# Tuning a nanobody against a bacterial GIY-YIG protein

The target, a bacterial GIY-YIG domain-containing protein: MTKIYHIYIMSSISGVLYVGVTNNLVRRVWQHKMKLTEGFTKKYNCFKLVYFEEYQDINEAIAREKQLKRWGRLKKENLINKINPKWRDLLEEPNVGR

The starting nanobody: QVQLVESGGGLVQPGGSLRLSCAASGFAVALGEMTWVRQAPGKGPEWIADIKLYEITIRDDSTKGRFTISRDNAKNTLYLQMTSLKPEDTALYYCTAKRIIIGSSGRTIEYRGPGTQVTVSS

In silico complex, binder last:
């Protein structure tokens, strides 16, 4: 059974960025939005998912997360802008299927 | 392990309405490129519409204004709402999912459901 991992970037409305890695992106983003996770995203209201990449190798996902955390803001912005130039929440707010 | 299962098809009279569902398992529909496709007997596939992230693209002018694509992330389900159905809408309707894996195992993966039959006839 092959597991899937995501690296992802969360953003506040003002553009404060958080980088993470998870094996269940939808659940993790939901946890951030509900403020169920202590830490950076709760402190800075980083509840908008603006970017993700999908991996099958956890070591590659972790390495990418560490790389993105070392990047300056402009490099992260350029990455986000390539696939999400409007910086919209890639997972709509609660009950997005409506 | 990824499955797409369509439902909601059937026999309907011209002018009628149907709502098709595409239930996904092993894959979150919000994270992929989801597409509705139809194929009538003896014809090639016809791409109707897709959702990629939050962006909807209408591919088929003949269904524009009559068919609406949507998704429900909580139920992990893609929908096609069809109205003003015509005999020429008769086809097998199926959904597809596309995802891109990054890294040394990188590849594009596409999934397709078995489809649900829609028949529009008097």
């Amino acid at each position: 059974m092959t597991k899937i991992y995501h690296i992802y970037i969360m953003s506040s409305i003002s553009g404060v960025l958080y980088v993470g890695v998870t094996n269940n992106l939808v659940r993790r983003v939901w946890q951030h939005k509900m403020k169920l996770t202590e830490g950076f995203t709760k402190k800075y209201n980083c509840f908008k998912l603006v970017y993700f990449e999908e991996y099958q190798d956890i070591n590659e996902a972790i390495a990418r997360e560490k790389q993105l955390k070392r990047w300056g803001r402009l490099k992260k912005e350029n990455l986000i802008n390539k696939i999400n130039p409007k910086w919209r929440d890639l997972l709509e707010e609660p009950n997005v299927g409506r | 392990q990824v499955q797409l299962v369509e439902s909601g098809g059937g026999l309907v009279q011209p002018g009628g309405s149907l709502r098709l569902s595409c239930a996904a398992s092993g894959f979150a529909v919000a994270l992929g490129e989801m597409t509705w496709v139809r194929q009538a007997p003896g014809k090639g596939p016809e791409w109707i519409a897709d959702i990629k992230l939050y962006e909807i693209t209408i591919r088929d002018d003949s269904t524009k204004g009559r068919f609406t694509i949507s998704r429900d992330n909580a139920k992990n389900t893609l929908y096609l709402q069809m109205t003003s159905l015509k005999p020429e809408d008769t086809a097998l309707y199926y959904c597809t999912a596309k995802r891109i894996i990054i890294g040394s195992s990188g590849r594009t993966i596409e999934y397709r459901g078995p489809g649900t039959q829609v028949t529009v006839s008097s």

Numbering runs sequentially along each chain. On one side of the site, the target's Leu25, Val26, Phe52 and Leu90 offer a hydrophobic surface to the binder's CDR1 and CDR2 loops. On the other, CDR3 makes a backbone hydrogen bond to a target strand at Glu54 and reaches the target's Gln56 and Glu60.

All structures and binding outcomes here are computed, with no experiment behind them.

## 1. Ile100 to Ala

Is changing the binder's Ile100 to Ala bad news for binding?

Prediction: No, it is neutral news.

Either side chain at this CDR3 position only grazes target Glu54. Contacts shift elsewhere, including the loss of binder Tyr54's hydrogen bond to target Asn84, with little net effect. The start remains the working design.

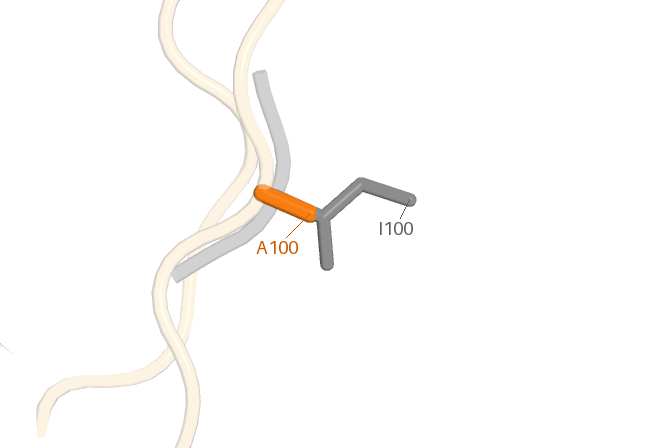
Ile100 to Ala, with the old side chain gray and the new orange; target residues, blue in these close-ups, are too distant to appear here. Throughout, dashed lines are the polar contacts of just the one model drawn; the text counts only contacts that most of the models share.

## 2. Arg99 to Glu

Should we worry that Arg99 to Glu might wreck binding?

Prediction: Yes, binding is expected to worsen greatly.

Arg99 in CDR3 forms a salt bridge with target Glu54. Glutamate probably turns that attraction into repulsion, although this design cannot be placed reliably on the target. Arginine stays.

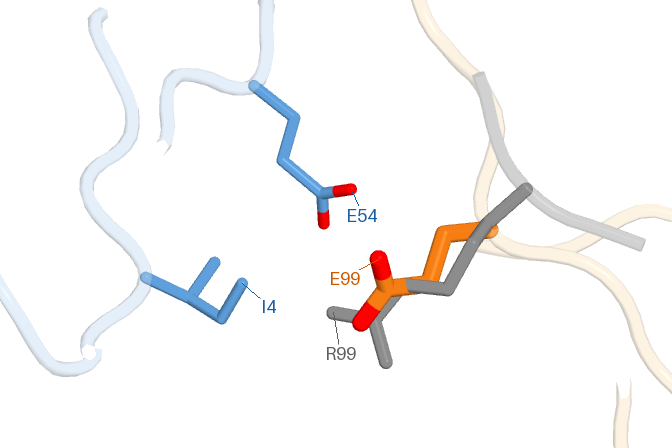
Arg99 to Glu, with target Ile4 and Glu54.

## 3. Leu53 to Tyr

Is binding preserved, improved or reduced following Leu53 to Tyr?

Prediction: Improved.

Leu53 in CDR2 rests against target Phe52 and Leu90. Tyrosine keeps both and reaches target Ile83, suggesting that its larger ring covers the hydrophobic patch better. Nearby, binder Tyr54 gains contact with target Lys86 and Glu92, and binder Glu55 forms a salt bridge with that lysine. Tyr53 joins the working design.

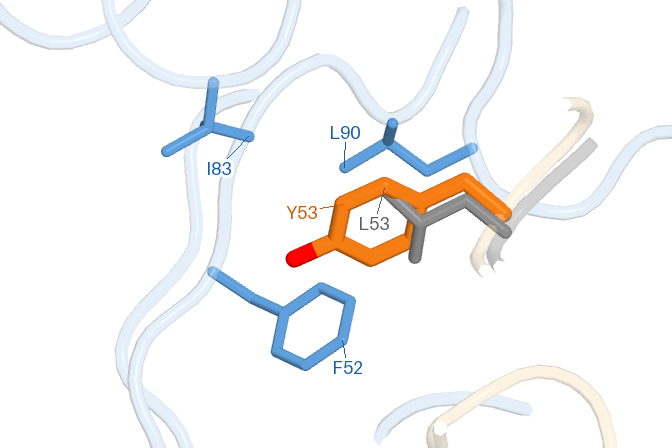
Leu53 to Tyr, with target Phe52, Ile83 and Leu90.

## 4. Leu31 to Val and Ile56 to Tyr

Is Leu31 to Val with Ile56 to Tyr a gain, a loss or neutral for binding?

Prediction: A large loss.

Leu31 in CDR1 nestles against target Leu25, Val26 and Phe52, while Ile56 in CDR2 meets target Pro94. Valine may be too short or tyrosine too bulky, but no dependable binding arrangement emerges, and the paired changes leave the cause open. Neither is kept.

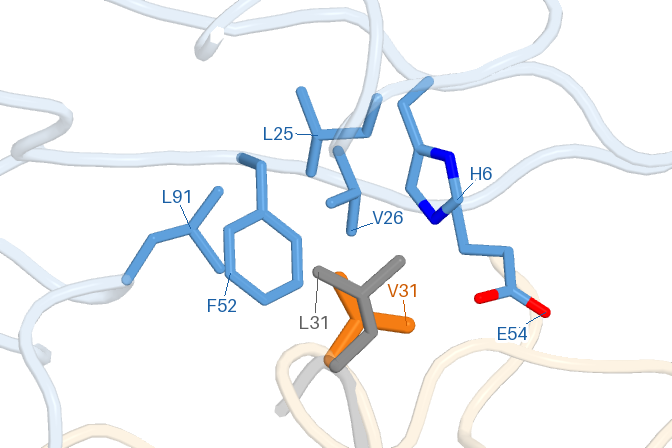
Leu31 to Val, with target residues including Leu25, Val26 and Phe52.

## 5. Tyr54 to Asn

Does Tyr54 to Asn spell trouble for binding?

Prediction: Yes, binding suffers.

Tyr54 in CDR2 hydrogen-bonds to target Asn84 and lies along the loop from there to Glu92. Asparagine instead bonds to the backbone of target Asp89 and touches Leu90 and Pro94. This different polar attachment may suit the loop less well. Tyrosine stays.

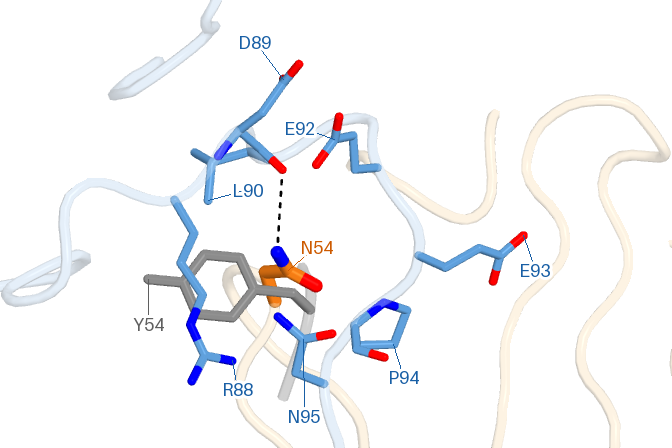
Tyr54 to Asn, with target residues including Asp89, Leu90 and Pro94.

## 6. Ile100 to Thr

Is there reason to fear Ile100 to Thr?

Prediction: No, it should enhance binding.

Threonine is smaller and more polar than isoleucine, yet it makes the same glancing contact with target Glu54, so the contacts do not explain the gain. Thr100 enters the working design.

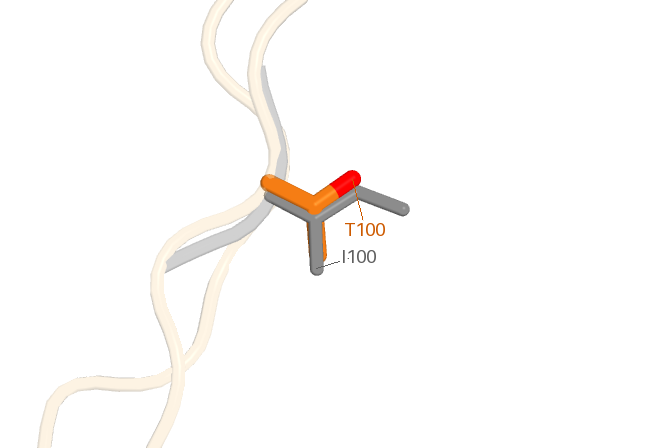
Ile100 to Thr, with no target residue near enough to draw.

## 7. Thr100 to Tyr

Does Thr100 to Tyr preserve, improve or reduce binding?

Prediction: Binding is preserved.

Even this large ring only brushes target Glu54. Binder Ile102 picks up a contact with target Glu53 without evident benefit, and threonine stays.

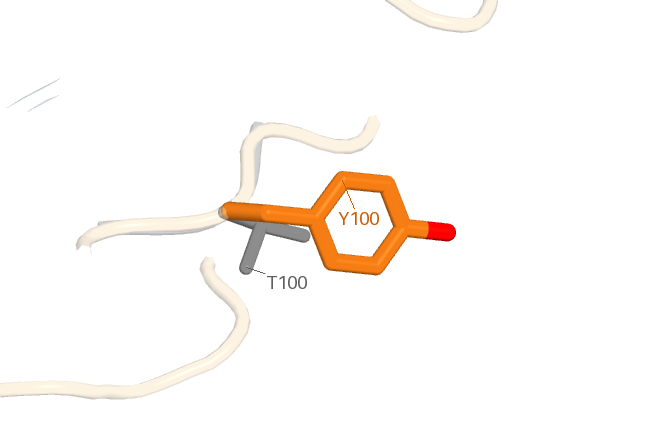
Thr100 to Tyr, with no target residue near enough to draw.

## 8. Thr100 to Ile and Ile101 to Val

Which label fits Thr100 to Ile with Ile101 to Val: gain, loss or neutral?

Prediction: Neutral.

Position 100 remains peripheral. Beside it in CDR3, valine retains isoleucine's contacts with target Glu54, Tyr55 and Gln56 despite having one carbon fewer. Binder Arg71 loses touch with target Pro94. The working design is unchanged.

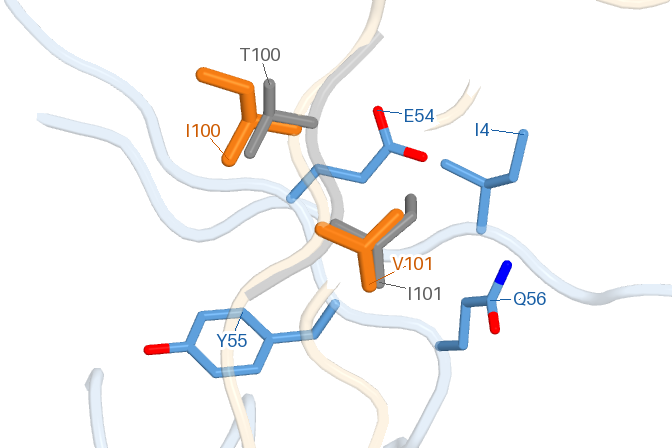
Thr100 to Ile and Ile101 to Val, with target Ile4, Glu54, Tyr55 and Gln56.

## 9. Leu31 to Phe and Ile109 to Asn

Is Leu31 to Phe with Ile109 to Asn bad news?

Prediction: Yes, binding suffers badly.

Phenylalanine keeps leucine's partners and adds target Leu91, possibly crowding the patch. In CDR3, Asn109 gives up isoleucine's faint contact with target Gln56, and the salt bridge from binder Glu55 to target Lys86 also disappears. This design cannot separate the substitutions, and both are dropped.

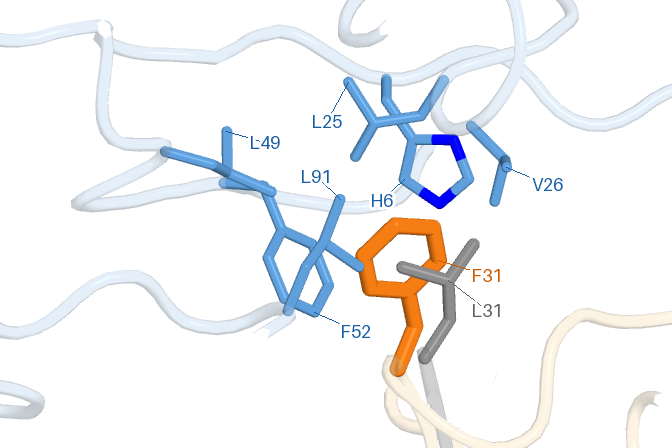
Leu31 to Phe, with target residues including Leu25, Val26, Phe52 and Leu91.

## 10. Tyr53 to Gly and Tyr54 to Gly

Should we worry about Tyr53 to Gly together with Tyr54 to Gly?

Prediction: Yes, binding is expected to worsen.

Without its ring, binder position 53 loses target Phe52 and Ile83 and scarcely reaches Leu90. Gly54 merely skims the target loop, and binder Glu55 loses its salt bridge. Lost packing is a likely cause, though each ring's share is unclear. Both tyrosines stay.

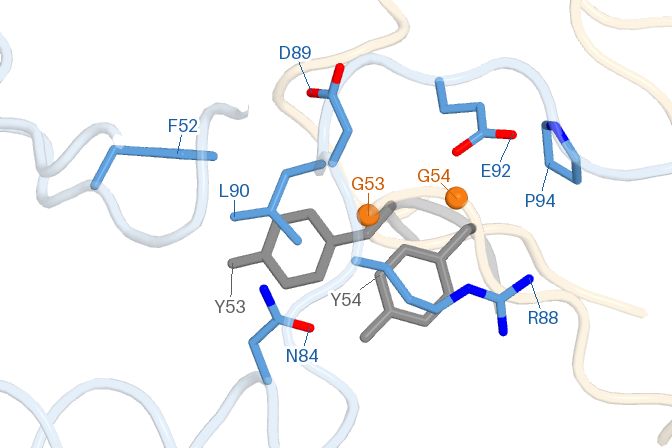
Tyr53 to Gly and Tyr54 to Gly, with target residues including Phe52, Asn84 and Leu90.

## 11. Ile58 to Val and Ile102 to Met

Is binding preserved, improved or reduced following Ile58 to Val and Ile102 to Met?

Prediction: Improved.

Position 58 in CDR2 has no lasting target contact either way. In CDR3, Met102 keeps the backbone hydrogen bond to target Glu54 and the contact with Tyr55, and now also lies against Glu53 and Glu54. Binder Arg99 gains target Ile4. Flexible methionine may follow the strand better, but neither substitution is tested alone. Both join the working design.

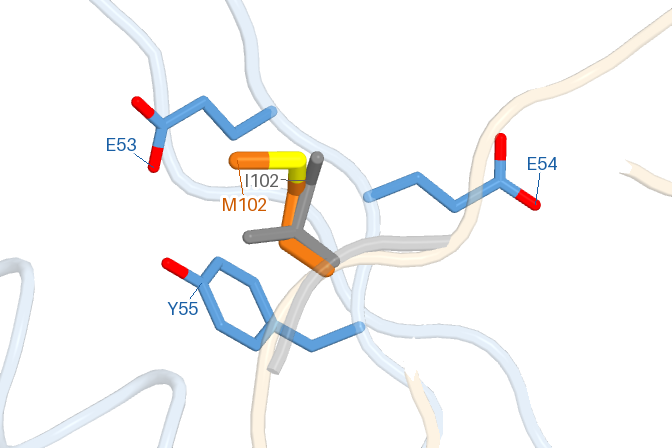
Ile102 to Met, with target Glu53, Glu54 and Tyr55.

## 12. Ile101 to Tyr and Ser105 to Ile

Does Ile101 to Tyr with Ser105 to Ile count as a gain, a loss or neutral?

Prediction: A loss.

Tyr101 trades target Tyr55 for Ile4, and Ile105 loses serine's light touch on target Gln56. Binder Arg107's hydrogen bond to Gln56 also goes, along with some packing by binder Arg99 and Met102. The added bulk may unsettle CDR3, and neither change is kept.

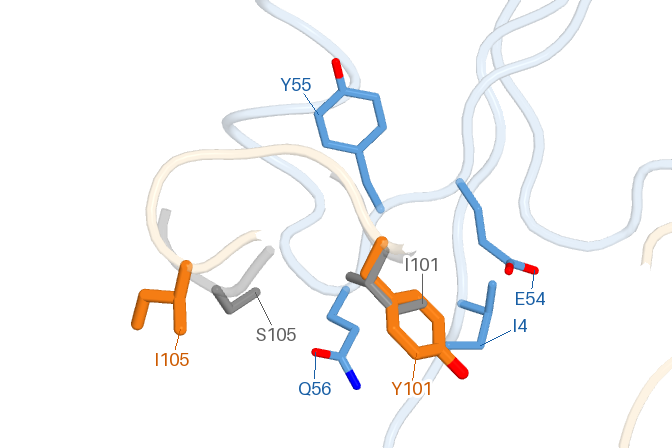
Ile101 to Tyr and Ser105 to Ile, with target Ile4, Glu54, Tyr55 and Gln56.

## 13. Ile109 to Leu

Is Ile109 to Leu bad for binding?

Prediction: No, it makes little difference.

These similarly sized hydrophobic residues both sit at the fringe of the interface, just reaching target Gln56. Isoleucine stays.

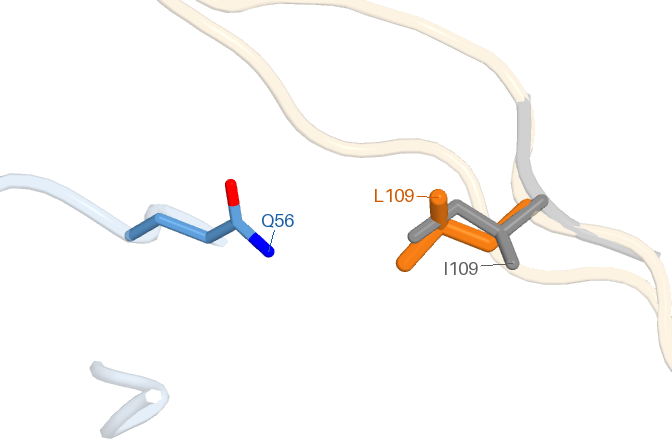
Ile109 to Leu, with target Gln56.

## 14. Tyr54 to Glu

Might Tyr54 to Glu wreck binding?

Prediction: Yes, binding should worsen sharply.

The new glutamate forms a salt bridge with target Arg88 and touches Pro94, but loses the Asn84 hydrogen bond and most of tyrosine's packing. Its charge may sit poorly by a target loop carrying Asp89, Glu92 and Glu93. Tyrosine is retained.

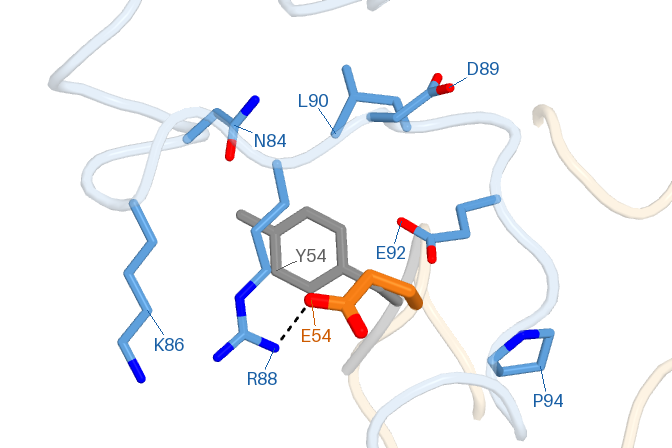
Tyr54 to Glu, with target residues including Asn84, Arg88, Asp89 and Glu92.

## 15. Gly103 to Trp

Does Gly103 to Trp leave binding preserved, improved or reduced?

Prediction: Greatly reduced.

Gly103 in CDR3 lies just within reach of target Tyr55 and Glu60, whereas tryptophan leans on Gln56. Farther off, CDR2 gains backbone hydrogen bonds to target Asn95, and framework Arg71 loses its bond to target Glu92. Such distant changes suggest that the bulky ring shifts the whole binder. Glycine stays.

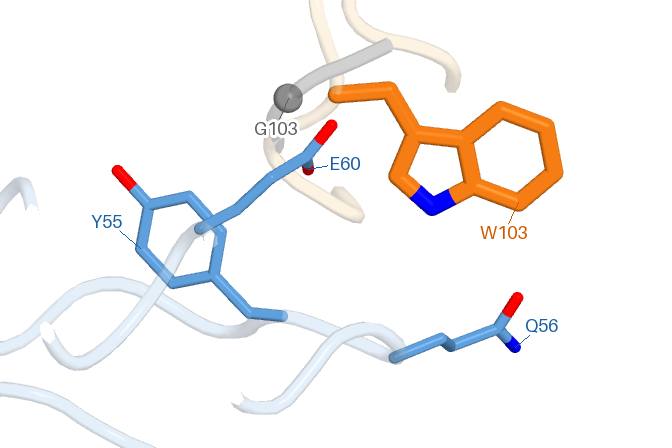
Gly103 to Trp, with target Tyr55, Gln56 and Glu60.

## 16. Tyr54 to Asn and Met102 to Ile

Is Tyr54 to Asn with Met102 to Ile a gain, a loss or neutral?

Prediction: A large loss.

Asn54 exchanges much of the ring's packing for bonds to the target backbone at Asp89 and Glu92. Ile102 keeps its backbone bond but no longer lies against target Glu53 and Glu54. Asparagine alone costs less in design 5, hinting that both changes contribute. Neither is carried forward.

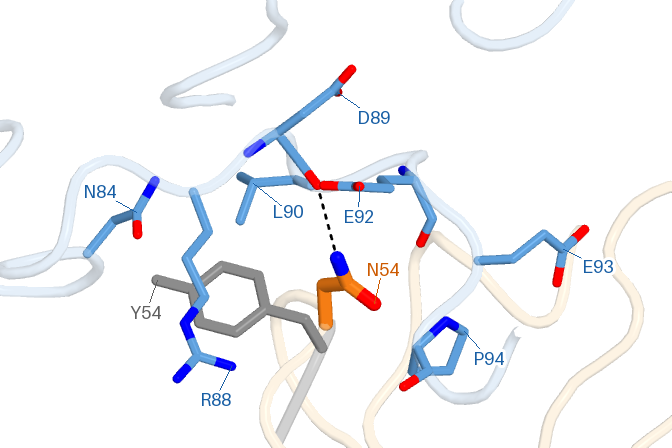
Tyr54 to Asn, with target residues including Asp89, Leu90, Glu92 and Pro94.

## 17. Tyr54 to Gly

Is Tyr54 to Gly on its own bad news for binding?

Prediction: No, it is neutral.

Glycine hardly meets the target loop, and binder Tyr53 loses target Phe52 and Leu90. A new hydrogen bond from binder Arg71 to the backbone of target Leu90 may compensate, but the contacts do not fully explain this tolerance. It points toward position 53 as the costlier change in design 10, although the backgrounds differ. Tyr54 stays.

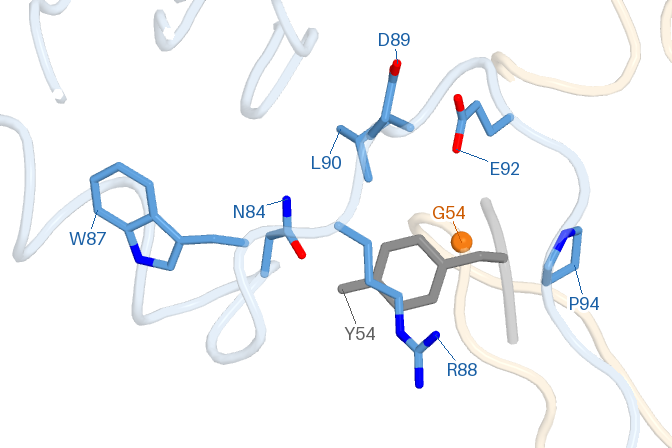
Tyr54 to Gly, with target residues including Arg88, Leu90 and Pro94.

## 18. Leu31 to Phe

Should Leu31 to Phe alone concern us?

Prediction: Yes, binding is expected to weaken.

The ring adds target His6 and Leu91 to leucine's partners, while binder Arg99 loses target Ile4. Touching more residues need not mean fitting better, and this patch seems to prefer leucine's size and shape. Leucine stays.

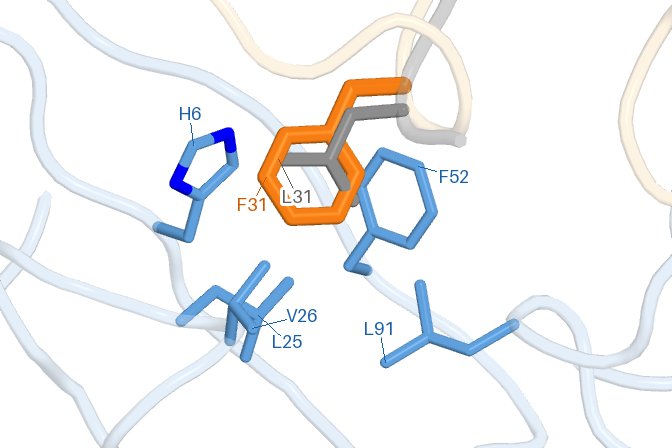
Leu31 to Phe, with target His6, Leu25, Val26, Phe52 and Leu91.

## 19. Ile56 to Tyr

Is binding preserved, improved or reduced following Ile56 to Tyr alone?

Prediction: Reduced.

Isoleucine rests on target Pro94, while tyrosine instead hydrogen-bonds to target Arg98. The polar contact apparently fails to repay the lost hydrophobic one, and Ile56 stays.

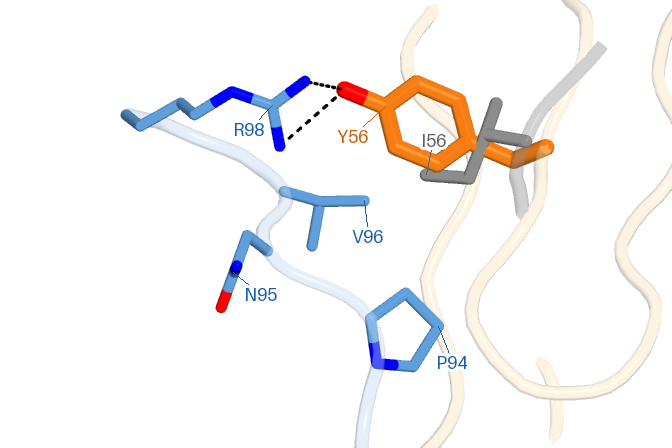
Ile56 to Tyr, with target Pro94, Asn95, Val96 and Arg98.

## What this target wants from a binder

Design 11 is the best overall, carrying Leu53 to Tyr, Ile58 to Val, Ile100 to Thr and Ile102 to Met. Its predicted binding is far better than the start's, with moderate confidence in the modelled interface.

Its sequence: QVQLVESGGGLVQPGGSLRLSCAASGFAVALGEMTWVRQAPGKGPEWIADIKYYEITVRDDSTKGRFTISRDNAKNTLYLQMTSLKPEDTALYYCTAKRTIMGSSGRTIEYRGPGTQVTVSS

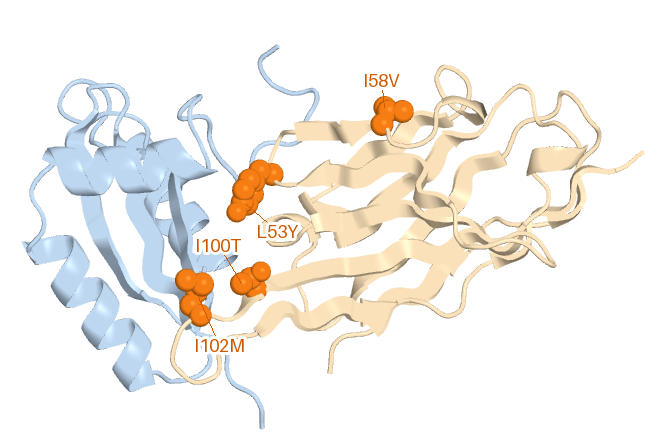
The final complex, with the target pale blue, the binder pale orange and side chains that differ from the start as orange spheres.

On the hydrophobic side, the predictions favor leucine at binder position 31, tyrosine at 53 against target Phe52, Ile83 and Leu90, and isoleucine at 56 against target Pro94. Binder position 54 accepts tyrosine or glycine, and binder Glu55 pairs with target Lys86.

Along the strand, they favor a positive charge at binder position 99 facing target Glu54, a compact branched residue at 101, and probably methionine at 102, whose backbone bonds to the target. Binder Ser104 and Arg107 add hydrogen bonds to target Glu60 and Gln56, though neither is varied. Binder position 100 is permissive, with an unexplained gain for threonine.

The predictions disfavor glutamate at binder positions 54 and 99, asparagine at 54, and the aromatic replacements tried at 31, 56 and 103. Extra bulk appears to help where it extends an existing fit, as at position 53, and to hurt where it displaces one.